Mutating a nanobody against an archaeal L7Ae family protein

The target is an archaeal protein of the ribosomal L7Ae/L30e/S12e/Gadd45 family.

Target sequence: MIDLIKEVKDTLKDGKVVLGAEQTTKLMKQGKLNKVFLSSNCKEDVQKDLQKYAKISKVKLVNLSIPNKELGIICKKPFSISMIGVLE

Starting nanobody: QVQLQESGGGLVQAGGSLRLSCAASGTIFSRLNMGWYRQAPGKERELVAGIDRDGDTYYADSVKSRFTISRDNAKNTVYLQMNSLKPEDTAVYYCAAWDYRYLDNPYWGQGTQVTVSS

Backbone model:
């Protein structure tokens, strides 16, 4: 799934994004996201909560094949990132 | 507002060591992911090392094995031990912090100069 990682990198360059579960969930509830990327090891309870709100807000959830530590590196951050919200 | 105060920079000969400190205030320290970045003249700021709130560490390849990041939650301080310094390590070093609830909002220190002479 090389295209998904390229899509994440392109989104980070071009789009407005939010990082992490707190801001992603908040903006999803406000209807301000069109997509969320999830790391392969996003915690199951967090993912289930996110799926509930995503159905209500009609937000696309995209599961990545890389773990949160590698997603953090892709975002050029010195910490793990389990999700990225893409702003409309 | 989170405030970050760096210290420990200076002049050192190649092969020497320095220890940088960054004291944080204005929030609960255990909420913070911490990092060190550096910027040499004419170059972009680059990540050097990081330590998240759980204590997991991250290093740029150029500094692995020579630099060690650590944190002391009792003193609200993060440290960067820099050993075997090279002239290429010359830069302004910046402390950075992210509250885990607001990862898009980094806080930055003012920077401390590190100069490594031949």
């Amino acid at each position: 799934m090389i295209d998904l990682i390229k899509e994440v990198k392109d989104t980070l360059k071009d789009g407005k994004v939010v990082l992490g579960a707190e801001q992603t969930t908040k903006l999803m509830k406000q209807g301000k996201l069109n997509k969320v990327f999830l790391s392969s090891n996003c915690k199951e309870d967090v993912q289930k909560d996110l799926q509930k709100y995503a159905k209500i807000s009609k937000v696309k959830l995209v599961n990545l094949s890389i773990p949160n530590k590698e997603l953090g590196i892709i975002c050029k951050k010195p910490f793990s990132i389990s999700m990225i919200g893409v702003l409309e | 507002q989170v405030q970050l105060q760096e210290s420990g920079g200076g002049l050192v000969q190649a092969g020497g060591s320095l220890r940088l400190s960054c004291a944080a205030s204005g929030t609960i320290f255990s909420r913070l992911n911490m990092g060190w970045y550096r910027q040499a003249p004419g170059k972009e700021r680059e990540l050097v090392a990081g330590i998240d709130r759980d204590g997991d560490t991250y290093y740029a390849d150029s500094v692995k094995s020579r630099f060690t990041i650590s944190r002391d939650n009792a003193k609200n301080t993060v440290y960067l031990q820099m050993n075997s310094l090279k002239p290429e390590d010359t830069a302004v070093y910046y402390c950075a912090a992210w509250d885990y609830r607001y990862l898009d909002n980094p806080y930055w220190g003012q920077g401390t100069q590190v100069t490594v002479s031949s």

Residues are numbered sequentially along each chain, not by an antibody scheme. All structures and effects described here are computed rather than measured.

The starting nanobody sits against the target loop containing K77, P78 and F79. Its N33 (CDR1) packs on target F79, framework L47 on P78, and W98 (CDR3) on all three. Its Y58 (CDR2) lies against target K69, P78 and F79 and hydrogen bonds to S80. In CDR3, L103 and D104 reach the target strand around L19. Each variant is made from the running best and compared with it.

1. G50→K/Y102→F is predicted to destabilize the complex severely. In the starting design, G50 (CDR2) grazes target P78 and Y102 (CDR3) grazes target Q23. The variant has no reliable pose, so its contacts are unknown. A long, charged lysine may not fit where glycine sat, but the loss of the tyrosine hydroxyl could also matter.

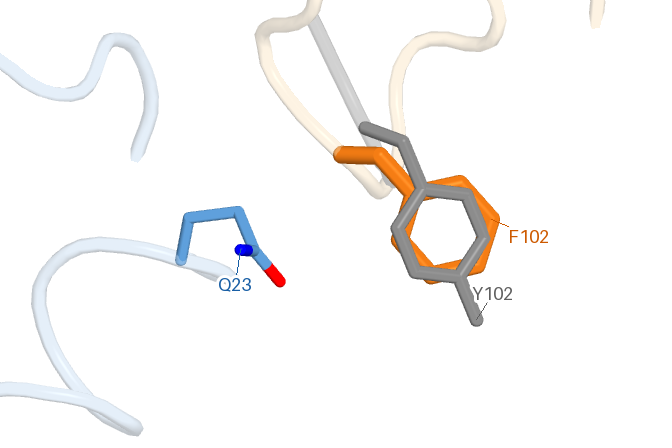
Y102→F near target Q23, with the variant laid onto the earlier pose, the old side chain gray, the new one orange and target residues blue. In every panel, a dashed line is a polar contact in that particular model; the text counts only contacts that most of the models share.

2. With R101→N/L103→F, predicted affinity decreases sharply. Of these CDR3 residues, R101 only brushes target E22 and Q23, while L103 packs on target L19 and F79. No dependable pose emerges. A rigid ring may fit that hydrophobic site less well than leucine, though the two effects cannot be separated.

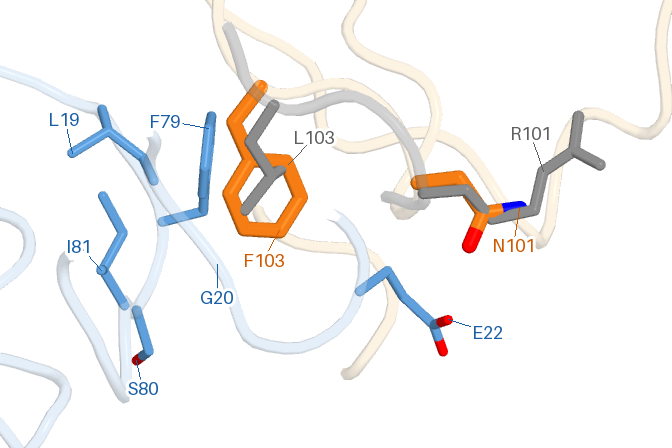
L103→F and R101→N with target L19, G20, E22, F79, S80 and I81.

3. G50→I ranks far lower. The light contact between glycine and target P78 gives way to a complex that cannot be modelled with confidence. This mutation stands alone, so it suggests that position 50 lacks room for a bulky, branched side chain, even a hydrophobic one.

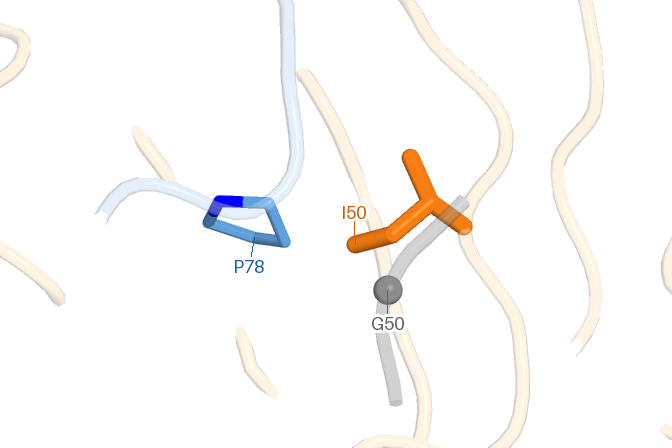
G50→I beside target P78.

4. R31→N/D104→L is expected to enhance affinity. Position 31 (CDR1) has no lasting target contact with either residue. D104 packed on target V18 and L19 and hydrogen bonded to the L19 backbone, whereas L104 packs on V17 and L19 and bonds through its own backbone to target K77. Replacing a charge with leucine plausibly suits this hydrophobic strand, although R31→N may contribute. The variant becomes the running best.

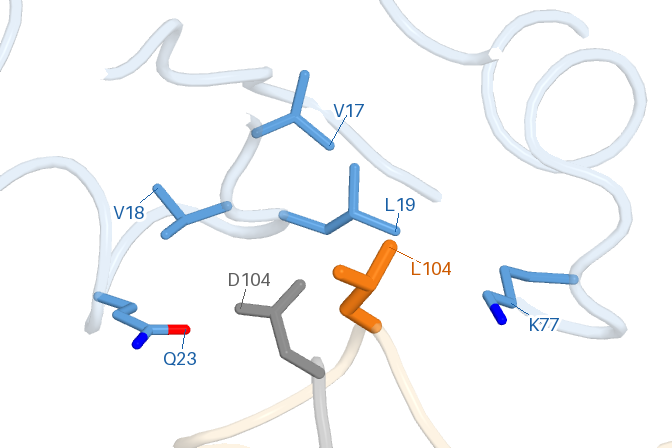
D104→L with target V17, V18, L19, Q23 and K77.

5. For N33→I/W98→F, predicted binding is reduced. I33 still packs on target F79, and F98 meets target K77, P78 and F79 as tryptophan did. Elsewhere, however, the nanobody's Y100 loses its packing on target E22. The smaller ring or the branched isoleucine may shift CDR3 enough to loosen that contact.

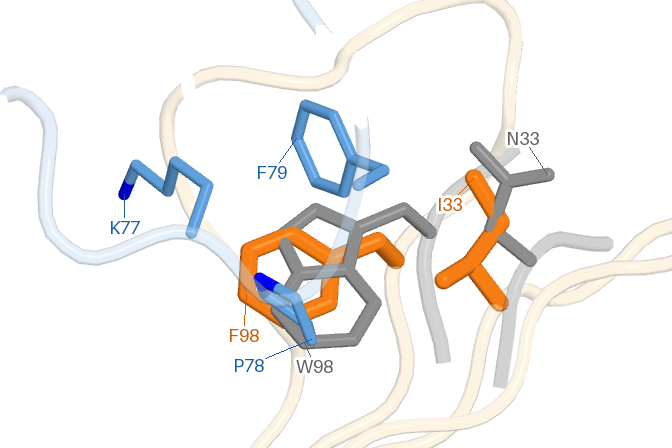
W98→F and N33→I against target K77, P78 and F79.

6. L104→Y is expected to reduce affinity. Tyrosine keeps leucine's packing on target V17 and L19 and its backbone hydrogen bond to K77, so the contacts do not explain the loss. A compact aliphatic group may simply match this surface better than a flat ring with a polar tip.

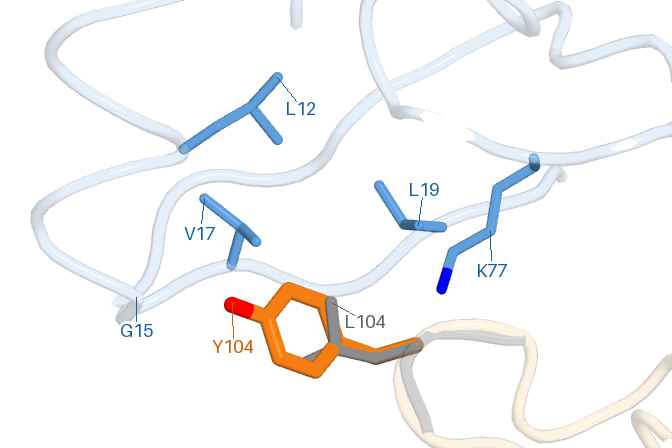
L104→Y with target L12, G15, V17, L19 and K77.

7. Y58→N/Y102→N is predicted to stabilize the complex. N58 gives up tyrosine's packing on target K69 and F79 and its bonds to S80, but stays against P78 and hydrogen bonds to K69 and the P78 backbone. N102 no longer rests on target Q23. Meanwhile, the nanobody's R53 (CDR2) gains a salt bridge with target E22, and the L103 backbone gains a hydrogen bond to target K77. Shedding the rings may let the loops settle differently. Both mutations join the running best.

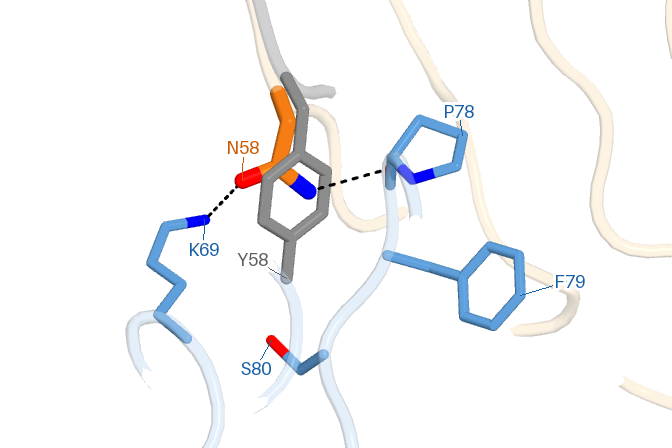
Y58→N with target K69, P78, F79 and S80.

8. R53→H/L103→T ranks much lower and yields no trustworthy pose. Histidine is shorter than arginine and mostly uncharged, so it is unlikely to maintain the salt bridge with target E22. Threonine offers less hydrophobic surface than leucine to target L19 and F79. Either change could account for the result.

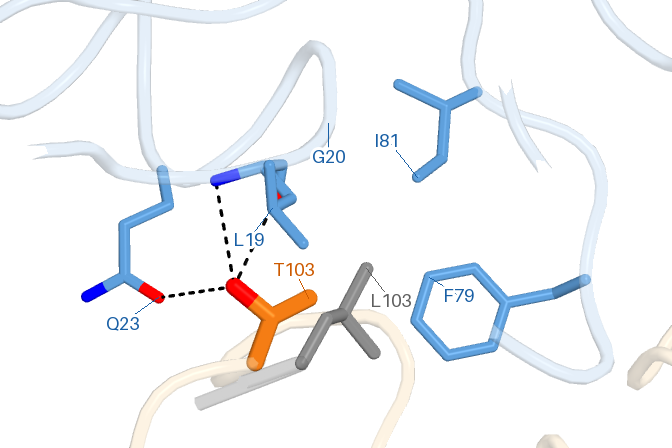
L103→T with target L19, G20, Q23, F79 and I81.

9. Predicted affinity increases with G50→A. Where glycine hardly reached target P78, alanine packs on it. The added methyl group appears to fill a small gap against the proline ring without the crowding inferred for isoleucine. A50 is carried into the running best.

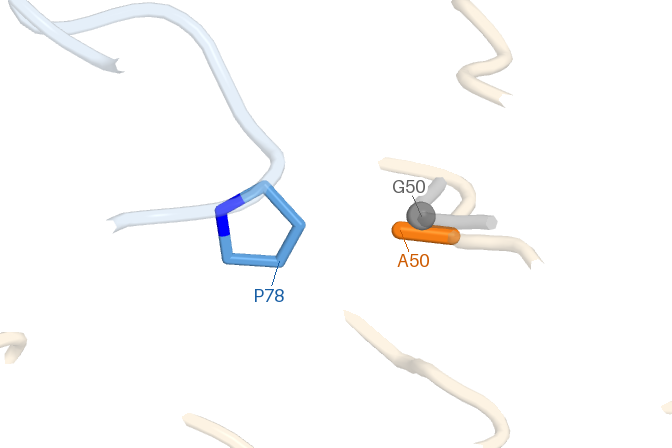
G50→A beside target P78.

10. A50→T/N58→Q is expected to reduce affinity greatly. In the running best, A50 packs on target P78 and N58 hydrogen bonds to that residue's backbone, but the variant cannot be placed reliably. Threonine's branch may crowd the proline, and glutamine's extra methylene may push its amide out of bonding position.

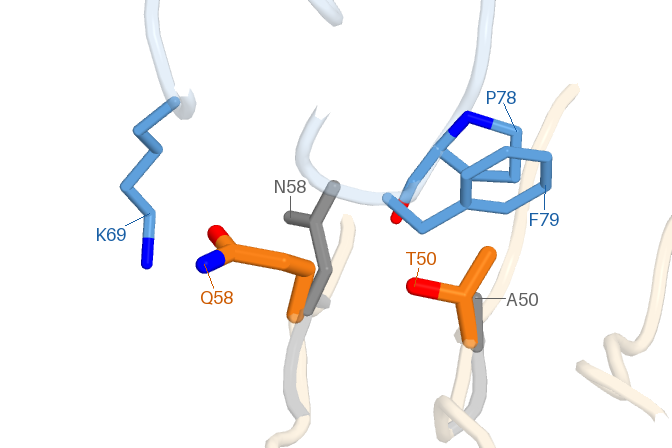
N58→Q and A50→T, laid onto the earlier pose, with target K69, P78 and F79.

11. L104→Y, now made on the updated running best, is predicted to destabilize the complex strongly. Leucine packed on target V17 and L19 and made a backbone bond to K77, while the tyrosine variant has no credible pose. The direction matches variant 6, and the larger loss suggests that a mutation's cost depends on the surrounding sequence.

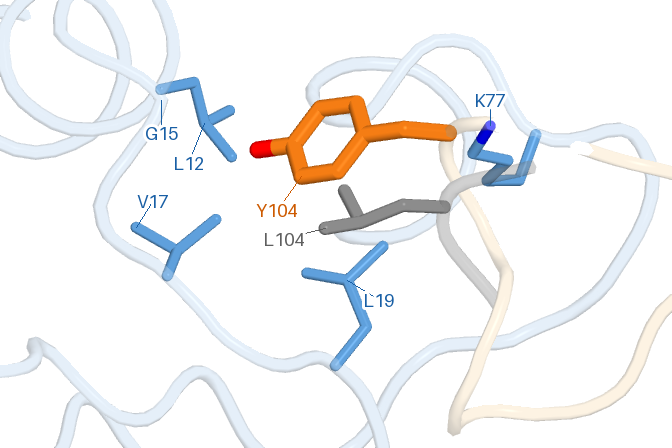
L104→Y, laid onto the earlier pose, with target L12, G15, V17, L19 and K77.

12. Predicted binding is greatly reduced by W98→Y/L104→F. Y98 packs on target P78 and F79 as tryptophan did, and F104 retains leucine's contacts with target V17, L19 and K77. These unchanged partners leave the drop unexplained, and show that touching the same residues does not guarantee an equally good fit.

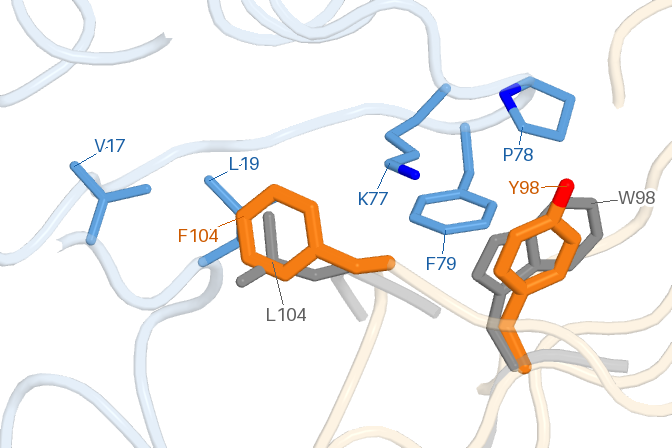
L104→F and W98→Y with target V17, L19, K77, P78 and F79.

13. R101→P brings a steep decrease in predicted affinity. Proline packs on target Q23, which arginine only skimmed, so lost contact is not the evident cause. Proline restricts the backbone and removes both an amide hydrogen and a positive charge, any of which might disturb CDR3 or its approach to the target.

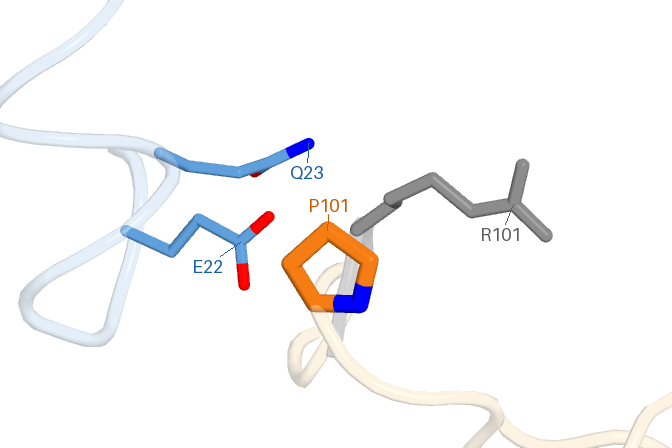
R101→P near target E22 and Q23.

14. R53→K/R101→K ranks lower. K101 brushes target Q23 just as arginine did, but K53 loses the salt bridge with target E22 and finds no other steady partner. Charge alone seems insufficient, and arginine's reach and broad guanidinium group may be what engage the glutamate. The mutation at 101 could still share the cost.

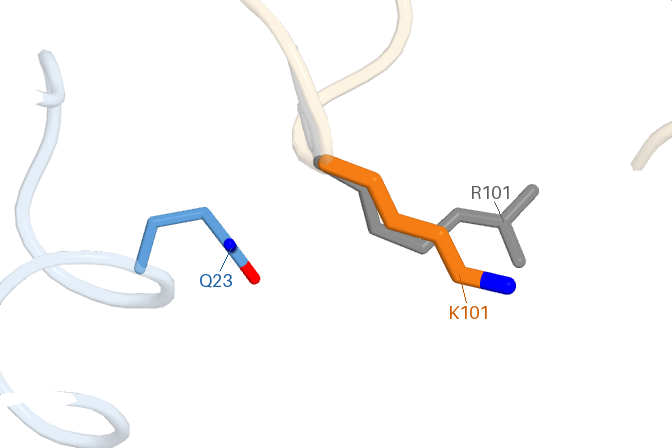
R101→K near target Q23.

15. W98→I is predicted to destabilize the complex substantially. Tryptophan lay across target P78 and F79, and with isoleucine the pose becomes uncertain. This single mutation suggests that hydrophobicity is not enough here, and that the broad indole ring matters for covering the target loop or supporting CDR3.

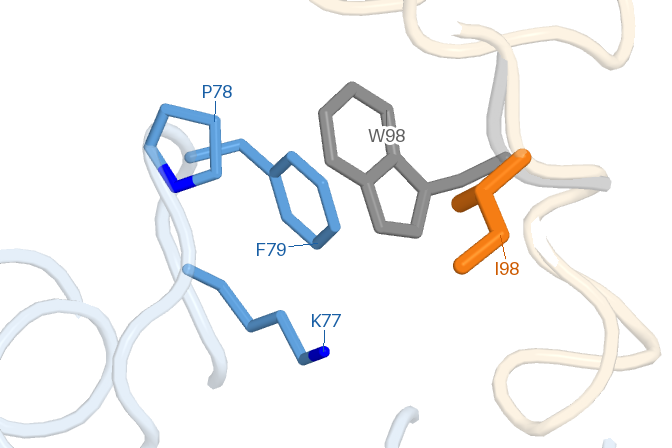
W98→I, laid onto the earlier pose, with target K77, P78 and F79.

16. With R101→Y/L103→Q, predicted affinity decreases markedly. Y101 trades arginine's slight contact with target Q23 for a hydrogen bond to target K26. Q103 loses leucine's firm packing on target L19 and F79 and the backbone bond to K77, and only skims those residues, G20 and I81. A polar amide in this hydrophobic site is a plausible cause, though it is not tested alone.

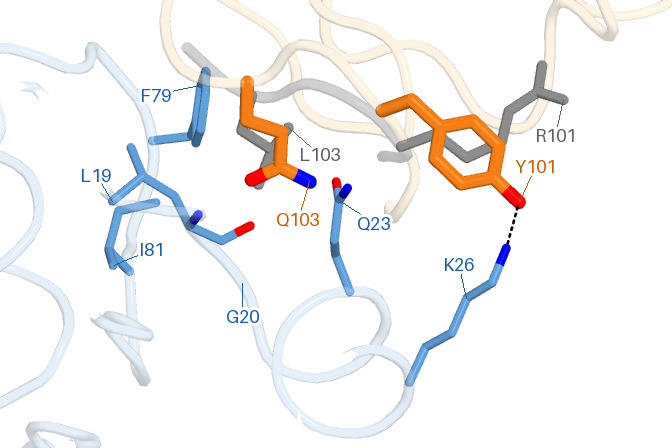
L103→Q and R101→Y with target L19, G20, Q23, K26, F79 and I81.

17. D52→R/Y100→K is expected to reduce affinity considerably. D52 (CDR2) scarcely met target F79, whereas R52 packs on it and hydrogen bonds to target S80. K100 keeps tyrosine's packing on target E22 and adds a salt bridge, but the nanobody's R53 loses its own bridge to E22. The added positive charges may compete with or repel R53, offsetting the new contacts.

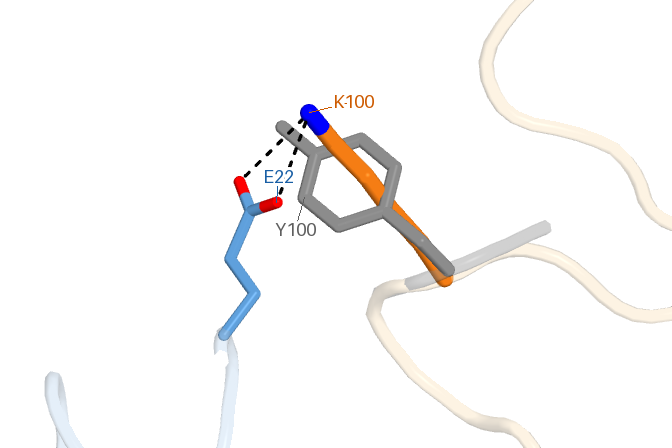
Y100→K beside target E22.

18. N58→Y/L104→W ranks far below the running best. Y58 exchanges asparagine's bond to the target P78 backbone for its original contacts with target K69, P78, F79 and S80. W104 keeps leucine's contacts, adds packing on target L12 and K77, and hydrogen bonds to the V17 backbone. The wider contact does not explain the loss, though the large rings may be hard to accommodate.

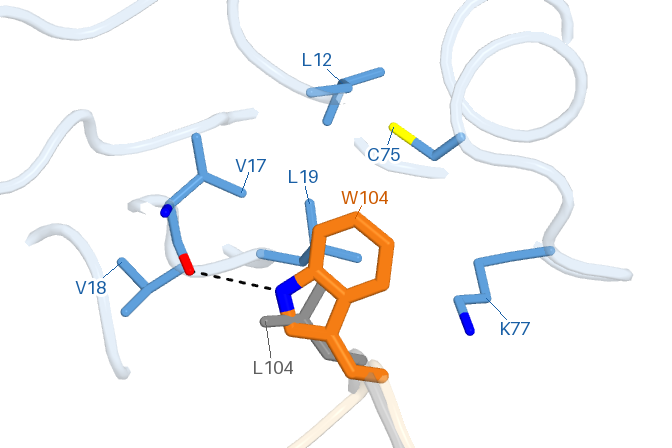
L104→W with target L12, V17, V18, L19, C75 and K77.

19. For N58→Y/L104→R, predicted binding is sharply reduced. Y58 again replaces the bond to the target P78 backbone, here packing on P78 and F79 and bonding to S80. R104 retains leucine's contacts and also packs on target G15 and bonds to its backbone. A charge beside hydrophobic V17 and L19 may be costly, but so may the restored tyrosine.

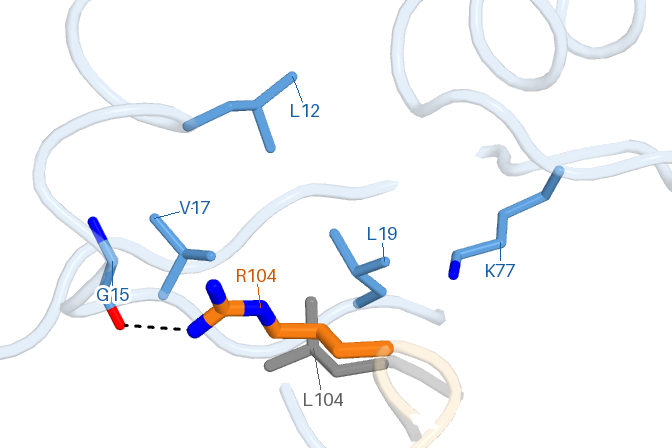
L104→R with target L12, G15, V17, L19 and K77.

The best design overall is variant 9, which carries R31→N/G50→A/Y58→N/Y102→N/D104→L. It ranks far higher than the starting nanobody, and its interface is predicted with confidence.

Final nanobody: QVQLQESGGGLVQAGGSLRLSCAASGTIFSNLNMGWYRQAPGKERELVAAIDRDGDTNYADSVKSRFTISRDNAKNTVYLQMNSLKPEDTAVYYCAAWDYRNLLNPYWGQGTQVTVSS

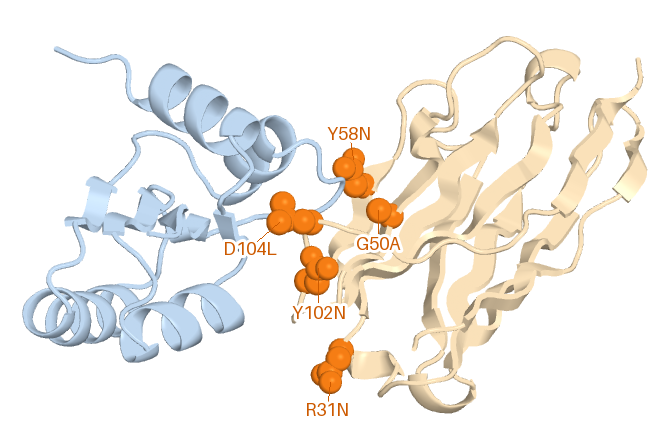
The final complex, with the target pale blue, the nanobody pale orange and the side chains that differ from the start shown as orange spheres.

The predictions favor a binder that fits closely around target P78 and F79. Nanobody N33, L47, A50 and W98 pack on this loop, with alanine the preferred size at 50 and tryptophan the preferred residue at 98. Leucines at 103 and 104 cover target V17, L19 and F79, while their backbones hydrogen bond to K77. Among the polar contacts, the predictions favor R53 paired with target E22, Y100 packed against the same glutamate, and N58 bonded to the P78 backbone. The support for these residues, and for L103, comes from paired mutations and is less direct.

The predictions disfavor anything tried that is larger than alanine at 50, isoleucine at 98, proline at 101 and tyrosine at 104. Other rings or a charge at 104, and polar or aromatic residues at 103, also appear only in lower-ranking designs. Extra contacts are not worth pursuing for their own sake, since this target appears to reward side chains of the right size and shape.